Interviewer: The target is a periplasmic heavy metal sensor from Bacteroidales.

Target sequence: MKLQKMILSLIMAMVIAIPGYAQEKQNIDRKEWFKELRQYKHSFLAKELELTKEQEAKFFPIYDEMDDALWKVNRETRGLERKIAKADGKVSDLEYEKAAEAMFETKSKEGAIEKQYFAKLKSVLTPKQLFQLKRAERKFTDKLMKEHSKARAAKK

Starting minibinder: MTKEEYLAKAVDELEKKLKKIKKLEPNGFYRLDVGDLEFAALVEPDGDVYKVYLYDGRDIYFFKIEV

Backbone model:
Amino acid sequence: MKLQKMILSLIMAMVIAIPGYAQEKQNIDRKEWFKELRQYKHSFLAKELELTKEQEAKFFPIYDEMDDALWKVNRETRGLERKIAKADGKVSDLEYEKAAEAMFETKSKEGAIEKQYFAKLKSVLTPKQLFQLKRAERKFTDKLMKEHSKARAAKK
Amino acid sequence: MTKEEYLAKAVDELEKKLKKIKKLEPNGFYRLDVGDLEFAALVEPDGDVYKVYLYDGRDIYFFKIEV
């Protein structure tokens, strides 16, 4: 019930628009909204993987650190792509080659980060929980997409 | 800048664009510049609010905003 109210609250929290001073406060609320969405995902994964409270306390700091590392790699690659696109053809062959190499390597870097963090997660999760982690993440995404699509279809 | 800060600023940029338009066209696709990154959003009118699908390069976020 609290998690369900949190989802509804997150949706409704984006409804207020007021002049300058309140806009700054609304922007703070939006940052907190995405942090609350992270906590909602934690609760879903804890239930799906049947984590103990001890496992929750150890797993999620490691899990969030991995997610932040993956985000950083993606951000760096996208930033480089955008820099090249903005150069409007004033990019050397060497610069193109290095950028292309970085873009081709992004998936490999993500895999290496996941492999590194898998080793850390082995000390916290059971082998069954480790095996189920990727599936649990997919289930979370599917759940959100279904809830969004249902609301959309019902309104038609 | 953190992931959450980037996401919050992307929503701010989307709100600015939506305020200028007043009415959303059926192909409500928006590119949003935040620092050195570009985000993408698909926006659909839903009565007095907008339904938003925000893509950050890895994940899709689903929410509603009023402008």
């Amino acid at each position: 019930m609290k998690l369900q109210k949190m989802i509804l609250s997150l949706i409704m929290a984006m409804v207020i628009a007021i002049p300058g001073y309140a806009q700054e406060k609304q922007n703070i609320d939006r940052k907190e909204w995405f942090k609350e969405l992270r906590q909602y995902k934690h609760s879903f994964l804890a239930k799906e993987l049947e984590l103990t409270k001890e496992q929750e306390a150890k797993f999620f700091p490691i899990y969030d650190e991995m997610d932040d590392a993956l985000w950083k790699v993606n951000r760096e690659t996208r930033g480089l792509e955008r820099k090249i696109a903005k150069a409007d053809g004033k990019v050397s062959d060497l610069e193109y080659e290095k950028a292309a190499e970085a873009m081709f390597e992004t998936k490999s870097k993500e895999g290496a980060i996941e492999k590194q963090y898998f080793a850390k997660l082995k000390s916290v999760l059971t082998p069954k929980q480790l095996f189920q982690l990727k599936r649990a993440e997919r289930k979370f995404t599917d759940k959100l997409m279904k809830e969004h699509s249902k609301a959309r279809a019902a309104k038609k | 800048m953190t992931k959450e800060e980037y996401l919050a600023k992307a929503v701010d940029e989307l709100e600015k664009k939506l305020k200028k338009i007043k009415k959303l066209e059926p192909n409500g696709f928006y590119r949003l510049d935040v620092g050195d990154l570009e985000f993408a959003a698909l926006v659909e009118p839903d009565g007095d609010v907008y339904k938003v699908y925000l893509y950050d390069g890895r994940d899709i976020y689903f929410f509603k905003i009023e402008v």

Designer: Every structure and outcome here is a model's prediction, untested by experiment.

Interviewer: The first candidate has D46Y, in the binder's second strand. What happens?

Designer: It is predicted to bind about as well as the start, which we keep. Asp46 has no stable contact, whereas tyrosine lies against target Ala151, Arg152 and Lys155 and hydrogen-bonds to the backbone of the first two. Extra contact need not bring a gain.

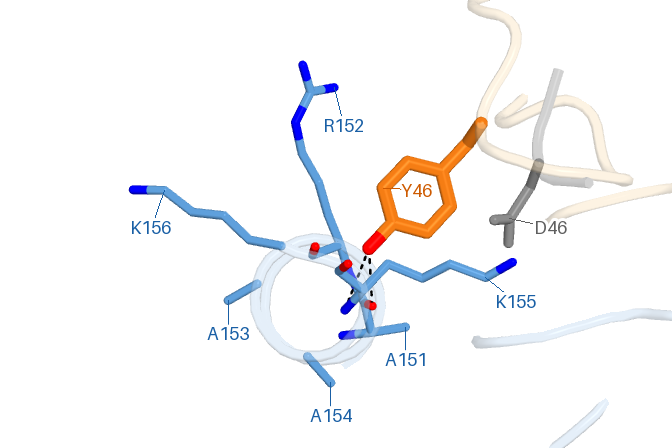
D46Y near target Ala151, Arg152 and Lys155, with the old side chain gray, the new one orange and target residues blue. The close-ups each come from a single predicted structure, whose polar contacts are dashed; some don't hold up in repeat predictions, and the text doesn't count them.

Interviewer: What about E38L, on the same strand?

Designer: The score hardly moves, so Glu38 stays. It only grazes target Arg78 and Arg82. Leucine rests against Arg82 as the binder shifts, but gives up a charge suited to those arginines, perhaps an even trade.

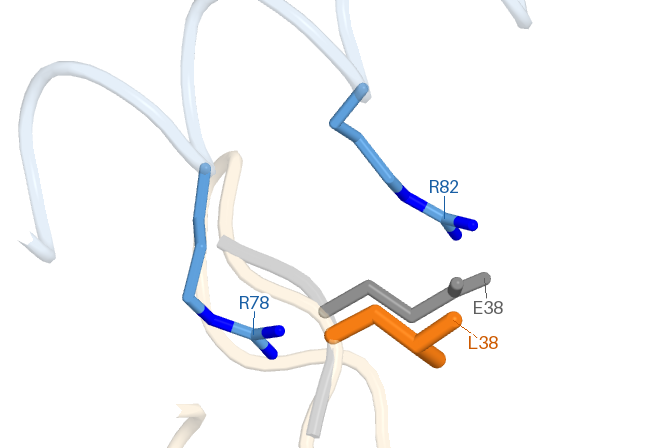
E38L with target Arg78 and Arg82.

Interviewer: And Y6L with K19H, both in the first helix?

Designer: That pair is expected to hurt and is dropped. Binder Tyr6 lies against target Trp71 and Arg75, hydrogen-bonding to the arginine, while Lys19 has no lasting contact. The candidate cannot be placed reliably on the target. Leucine may be too short to replace the ring, but K19H could also be responsible.

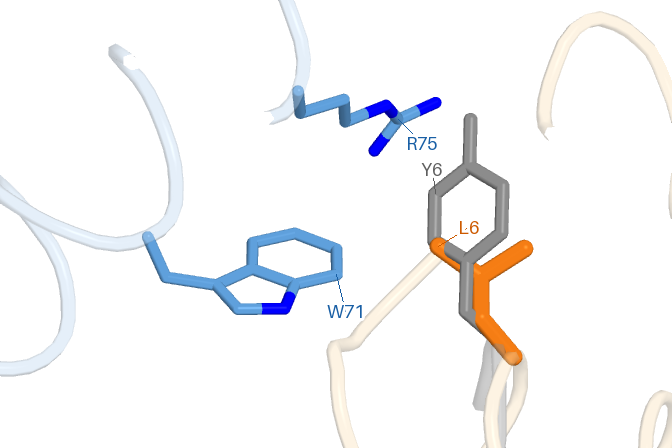
Y6L with target Trp71 and Arg75.

Interviewer: Suppose Y6W comes with L37H, in the second strand.

Designer: Predicted binding is about level, and neither is kept. Tryptophan still covers target Trp71 and Arg75, without the hydrogen bond. Binder Leu37 touches Trp71, Arg75 and Arg78; histidine retains only Arg75, bonding to its backbone. The binder also shifts and forms backbone bonds with target Met14 and Ile16, which may offset the losses.

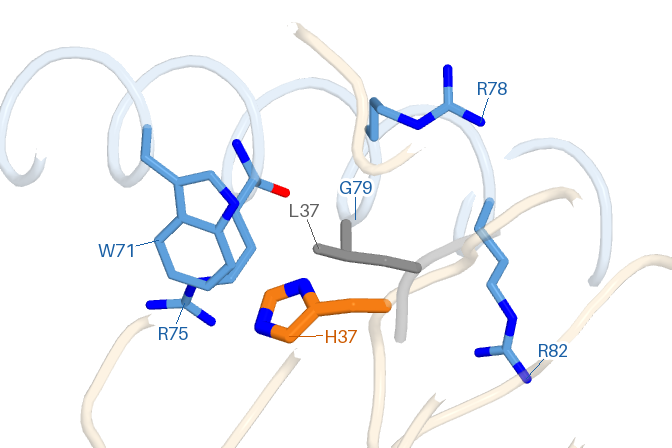
L37H with target Trp71, Arg75 and Arg78.

Interviewer: How do K3R, in the first helix, and Y53F, in the third strand, fare?

Designer: This candidate is superior by the score and becomes the best design so far. Binder Lys3 pairs with target Asp67 and touches Trp71. Arginine keeps both and adds Asp68 and Phe34, despite the like-charged Arg38 nearby. Its broad, charged tip plausibly suits two neighboring acids. Phe53 loses tyrosine's hydrogen bond to target Arg152, keeps His148 and gains Met145. Either change could account for the improvement.

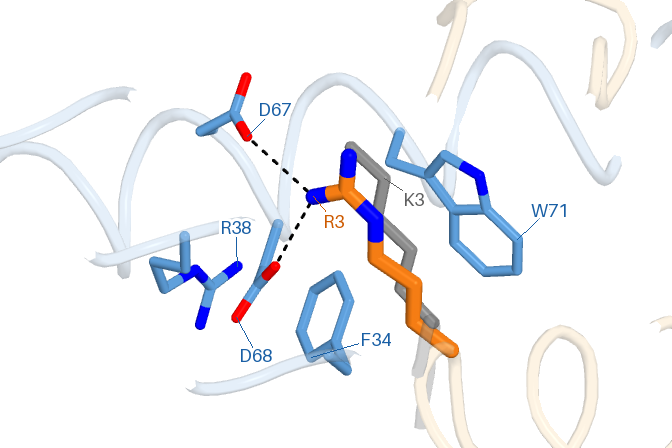
K3R with target Phe34, Arg38, Asp67, Asp68 and Trp71.

Interviewer: Next come L37F and E44F, both in the second strand.

Designer: They are predicted to make binding worse, so we discard them. Phe37 touches target Arg75 and Arg78 as leucine does, but the binder moves and loses this position's backbone bond to Arg82. Binder Glu44 only skims His148, Ala151 and Arg152, and phenylalanine finds no stable partner there. Neither ring appears to add anything useful.

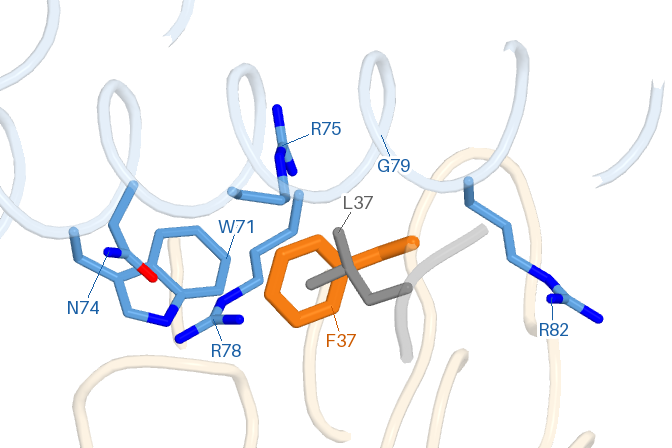
L37F with target Arg75, Arg78 and Arg82.

Interviewer: What does reversing a charge in the first helix, with E15R, do?

Designer: Little by the score, and Glu15 stays. Its salt bridge to target Arg30 gives way to an arginine contact with target Pro19. In the shifted pose, binder Glu38 forms a salt bridge with Arg82, possibly compensating.

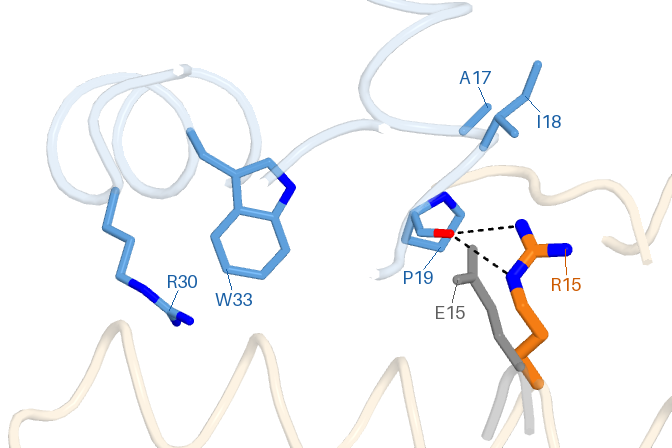
E15R with target Pro19 and Arg30.

Interviewer: And I65Y, in the fourth strand?

Designer: It is expected neither to help nor to hurt, and is left out. Binder Ile65 just brushes target Met12, and tyrosine makes no lasting contact, so this position seems peripheral.

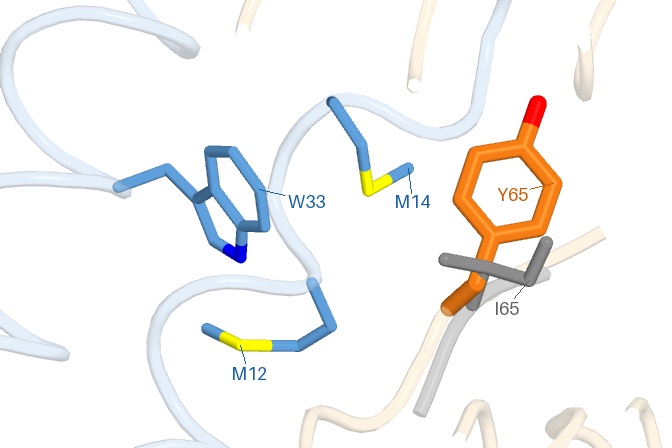
I65Y with target Met12, Met14 and Trp33.

Interviewer: Take L37F together with R58K, in a loop.

Designer: The result is inferior by the score and is set aside. Phe37 again lacks the backbone bond to target Arg82. Lysine preserves binder Arg58's salt bridge to Asp67 and its contacts with Leu70 and Trp71, but loses Asn74. Two setbacks cast suspicion on the bulky Phe37, although it never appears alone.

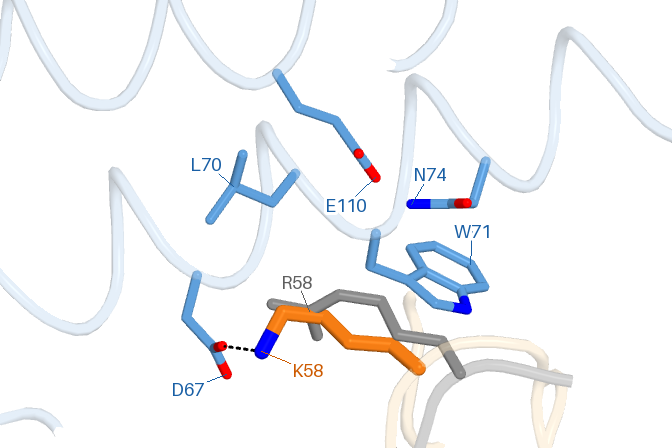
R58K with target Asp67, Leu70, Trp71 and Asn74.

Interviewer: How about Y6M and A8L, in the first helix?

Designer: Binding is predicted to stay much the same, so neither carries forward. Methionine keeps tyrosine's contacts with target Trp71 and Arg75 without the hydrogen bond, again suggesting that bond is dispensable. Leu8 extends alanine's contact with target Arg30 to Lys31 and Phe34, while binder Glu4 loses Phe34.

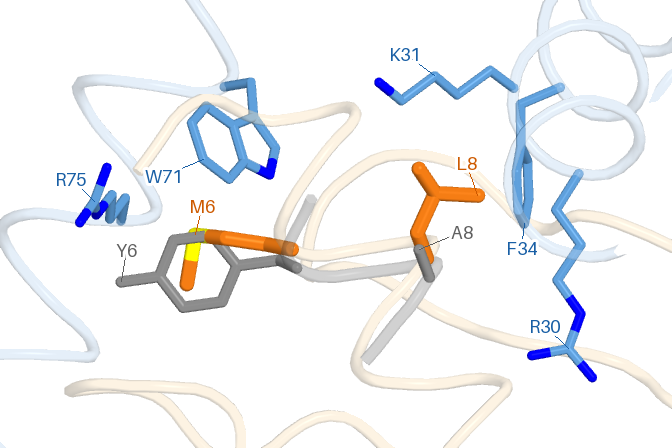
Y6M and A8L with target Arg30, Lys31, Phe34, Trp71 and Arg75.

Interviewer: What comes of F29E, in the first strand?

Designer: It is expected to help, and joins the best design so far. Neither side chain holds a steady target contact in this comparison, so the contacts do not explain the gain. The pose shifts, and binder Phe53 even loses target Met145. An added negative charge may suit this largely basic surface.

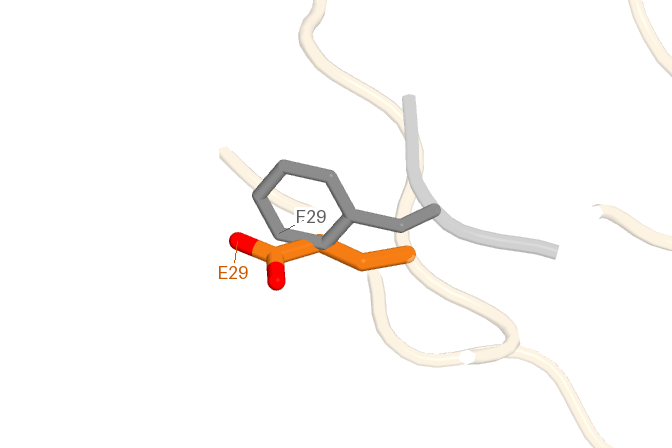
F29E, with no target residue close enough to draw.

Interviewer: Now L42T, in the second strand, with I60L, in the fourth.

Designer: The candidate is predicted to bind better, and both are kept. Binder Leu42 scarcely reaches target His148, whereas threonine sits against it and forms a hydrogen bond. Ile60 only grazes target Leu144 and Met145, while leucine settles onto both. A small polar group suits histidine, and leucine's different branching may fit the hydrophobic pair, but their contributions cannot be separated.

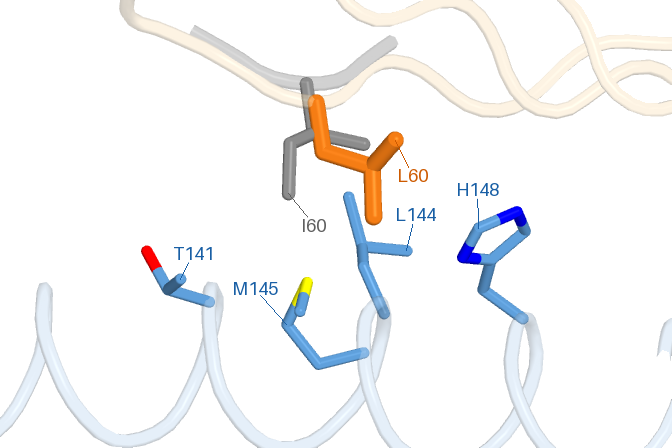
I60L with target Leu144, Met145 and His148.

Interviewer: Does N27Y, in the first strand, make a difference?

Designer: Hardly any by the score, so Asn27 remains. It already touches target Arg152. Tyrosine adds a hydrogen bond there and reaches Lys155. As with D46Y, more contact near the target's C-terminus brings no clear return.

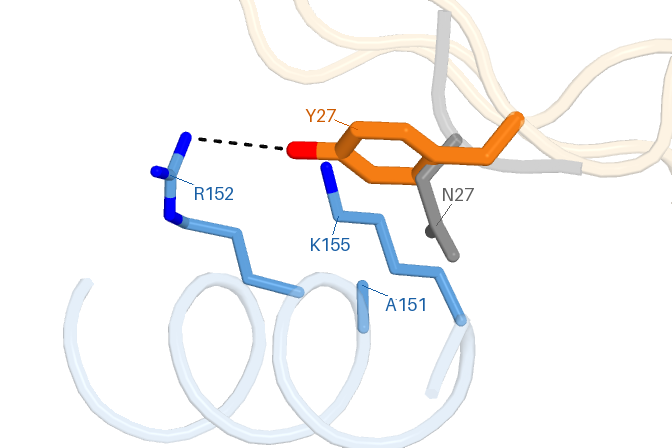
N27Y with target Ala151, Arg152 and Lys155, the old binder overlaid on the new pose.

Interviewer: And N27M with G35D, in a loop?

Designer: Predicted binding is far worse, and we drop both. Methionine touches target Arg152 as asparagine does. Binder Gly35 lies at the edge of Arg82, yet aspartate finds no steady partner. The binder shifts, with its Arg3 losing target Phe34 and its Leu37 losing the backbone bond to Arg82. The loop may need glycine's flexibility, though the change is not isolated.

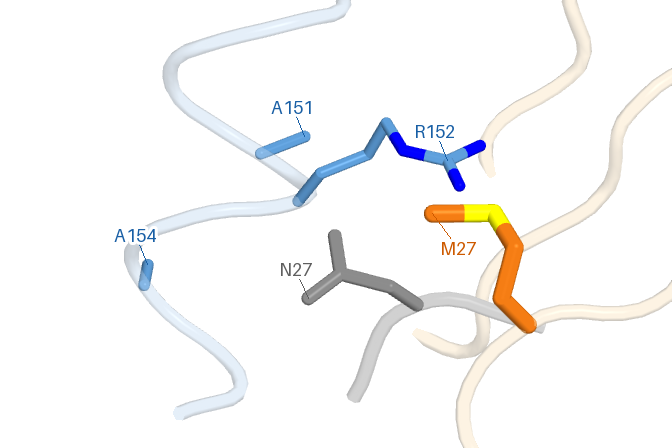
N27M with target Ala151, Arg152 and Ala154.

Interviewer: What about F62L, in the fourth strand?

Designer: Superior by the score, it gives a new best design so far. Binder Phe62 makes only glancing contact with target Leu37, Tyr40 and Leu144. Leucine nestles against Leu144, and binder Leu60 now reaches target His148. The smaller side chain probably lets this strand fit more snugly.

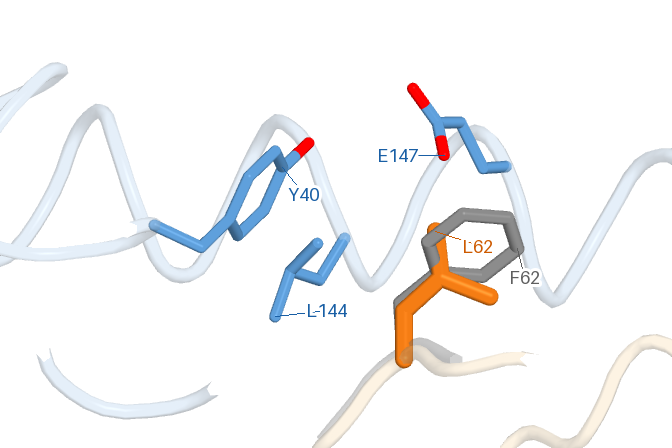
F62L with target Tyr40, Leu144 and Glu147.

Interviewer: Consider R3L and K9M, both in the first helix.

Designer: Together they are expected to hurt, so neither is adopted. Leucine keeps binder Arg3's contacts with target Phe34 and Trp71 and removes the like charge beside Arg38, but forfeits the salt bridges to Asp67 and Asp68. Neither Lys9 nor Met9 has a stable contact, making the lost bridges the likelier cause.

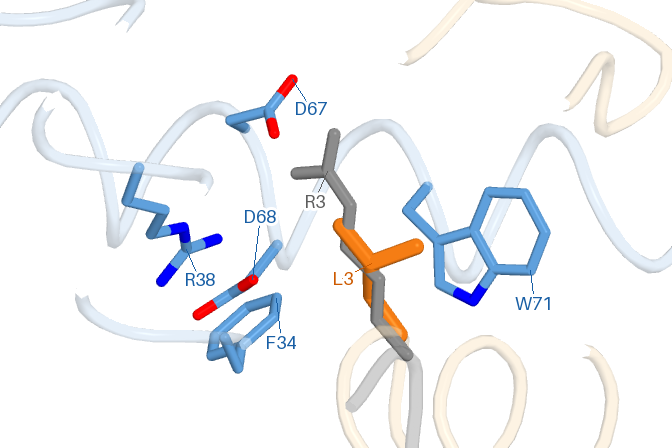
R3L with target Phe34, Arg38, Asp67, Asp68 and Trp71.

Interviewer: And if R3L comes with D56E, in a loop?

Designer: That candidate is far inferior by the score and is discarded. Position 3 loses the same bridges. Binder Asp56 touches and hydrogen-bonds to target Trp71, but the longer glutamate pairs with Arg78 instead. Binder Arg58 also loses its bridge to Asp67. Leaving that acid without either arginine may explain the larger drop.

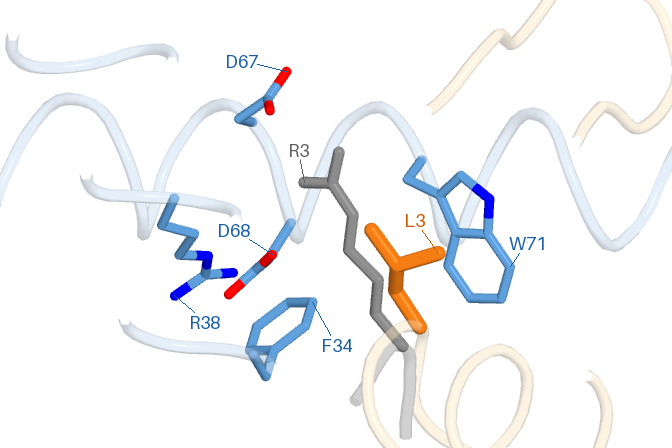
R3L, from the candidate with D56E, beside target Phe34, Asp67, Asp68 and Trp71.

Interviewer: How do T42N, in the second strand, and G57D, in a loop, fare?

Designer: They are predicted to bind far worse and are not kept. Asparagine retains threonine's hydrogen bond to target His148 but loses the close packing. Aspartate rests against target Arg78, which Gly57 only skims, and may strain the loop. The binder shifts and loses a salt bridge that its Glu29 makes with target Arg152 in the best design so far. Either change could be the cause.

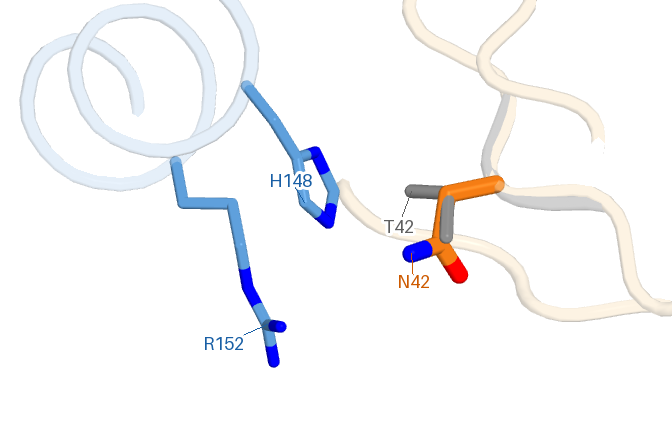
T42N with target His148 and Arg152, the old binder overlaid on the new pose.

Interviewer: Which design is best overall?

Designer: The one carrying K3R, Y53F, F29E, L42T, I60L and F62L. It is predicted to bind far better than the start, with a confidently modelled interface.

Final sequence: MTREEYLAKAVDELEKKLKKIKKLEPNGEYRLDVGDLEFAATVEPDGDVYKVFLYDGRDLYLFKIEV

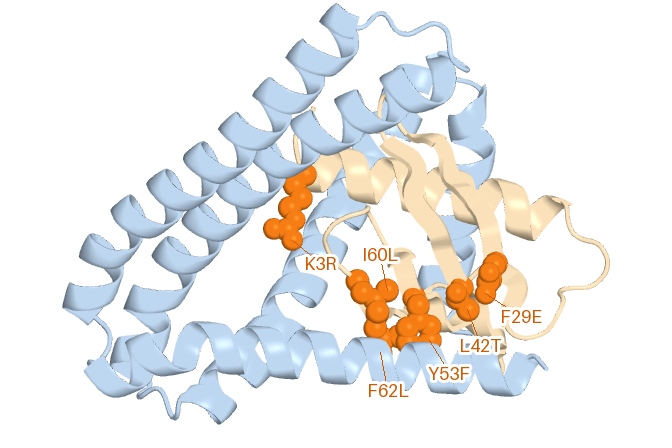
The final complex, with the target pale blue, the binder pale orange and side chains that differ from the start as orange spheres.

Interviewer: So what does this target want from a binder?

Designer: The predictions favor positive charge facing target Asp67 and Asp68, supplied by binder Arg3 and Arg58. Target Trp71 is a hub, surrounded by those two and by binder Tyr6, Leu37 and Asp56. Position 6 seems to accept a long or aromatic side chain. Binder Leu7, Val11 and Phe63 provide hydrophobic cover around target Trp33 and Phe34.

Against target Leu144, Met145 and His148, the favored set is leucine at binder positions 60 and 62, phenylalanine at 53 and a small, hydrogen-bonding threonine at 42. Acids face the target's arginines: binder Asp12 and Glu15 at Arg30, Asp36 at Arg75, Asp33 at Arg82 and Glu29 at Arg152, though Glu15 appears replaceable.

The predictions argue against leucine at binder positions 3 and 6, phenylalanine at 37, lengthening Asp56, and aspartate in place of Gly35 or Gly57, though each of those warnings rests on paired changes. Larger side chains at the rim offer little expected gain; matched charges and a close fit appear to count for more.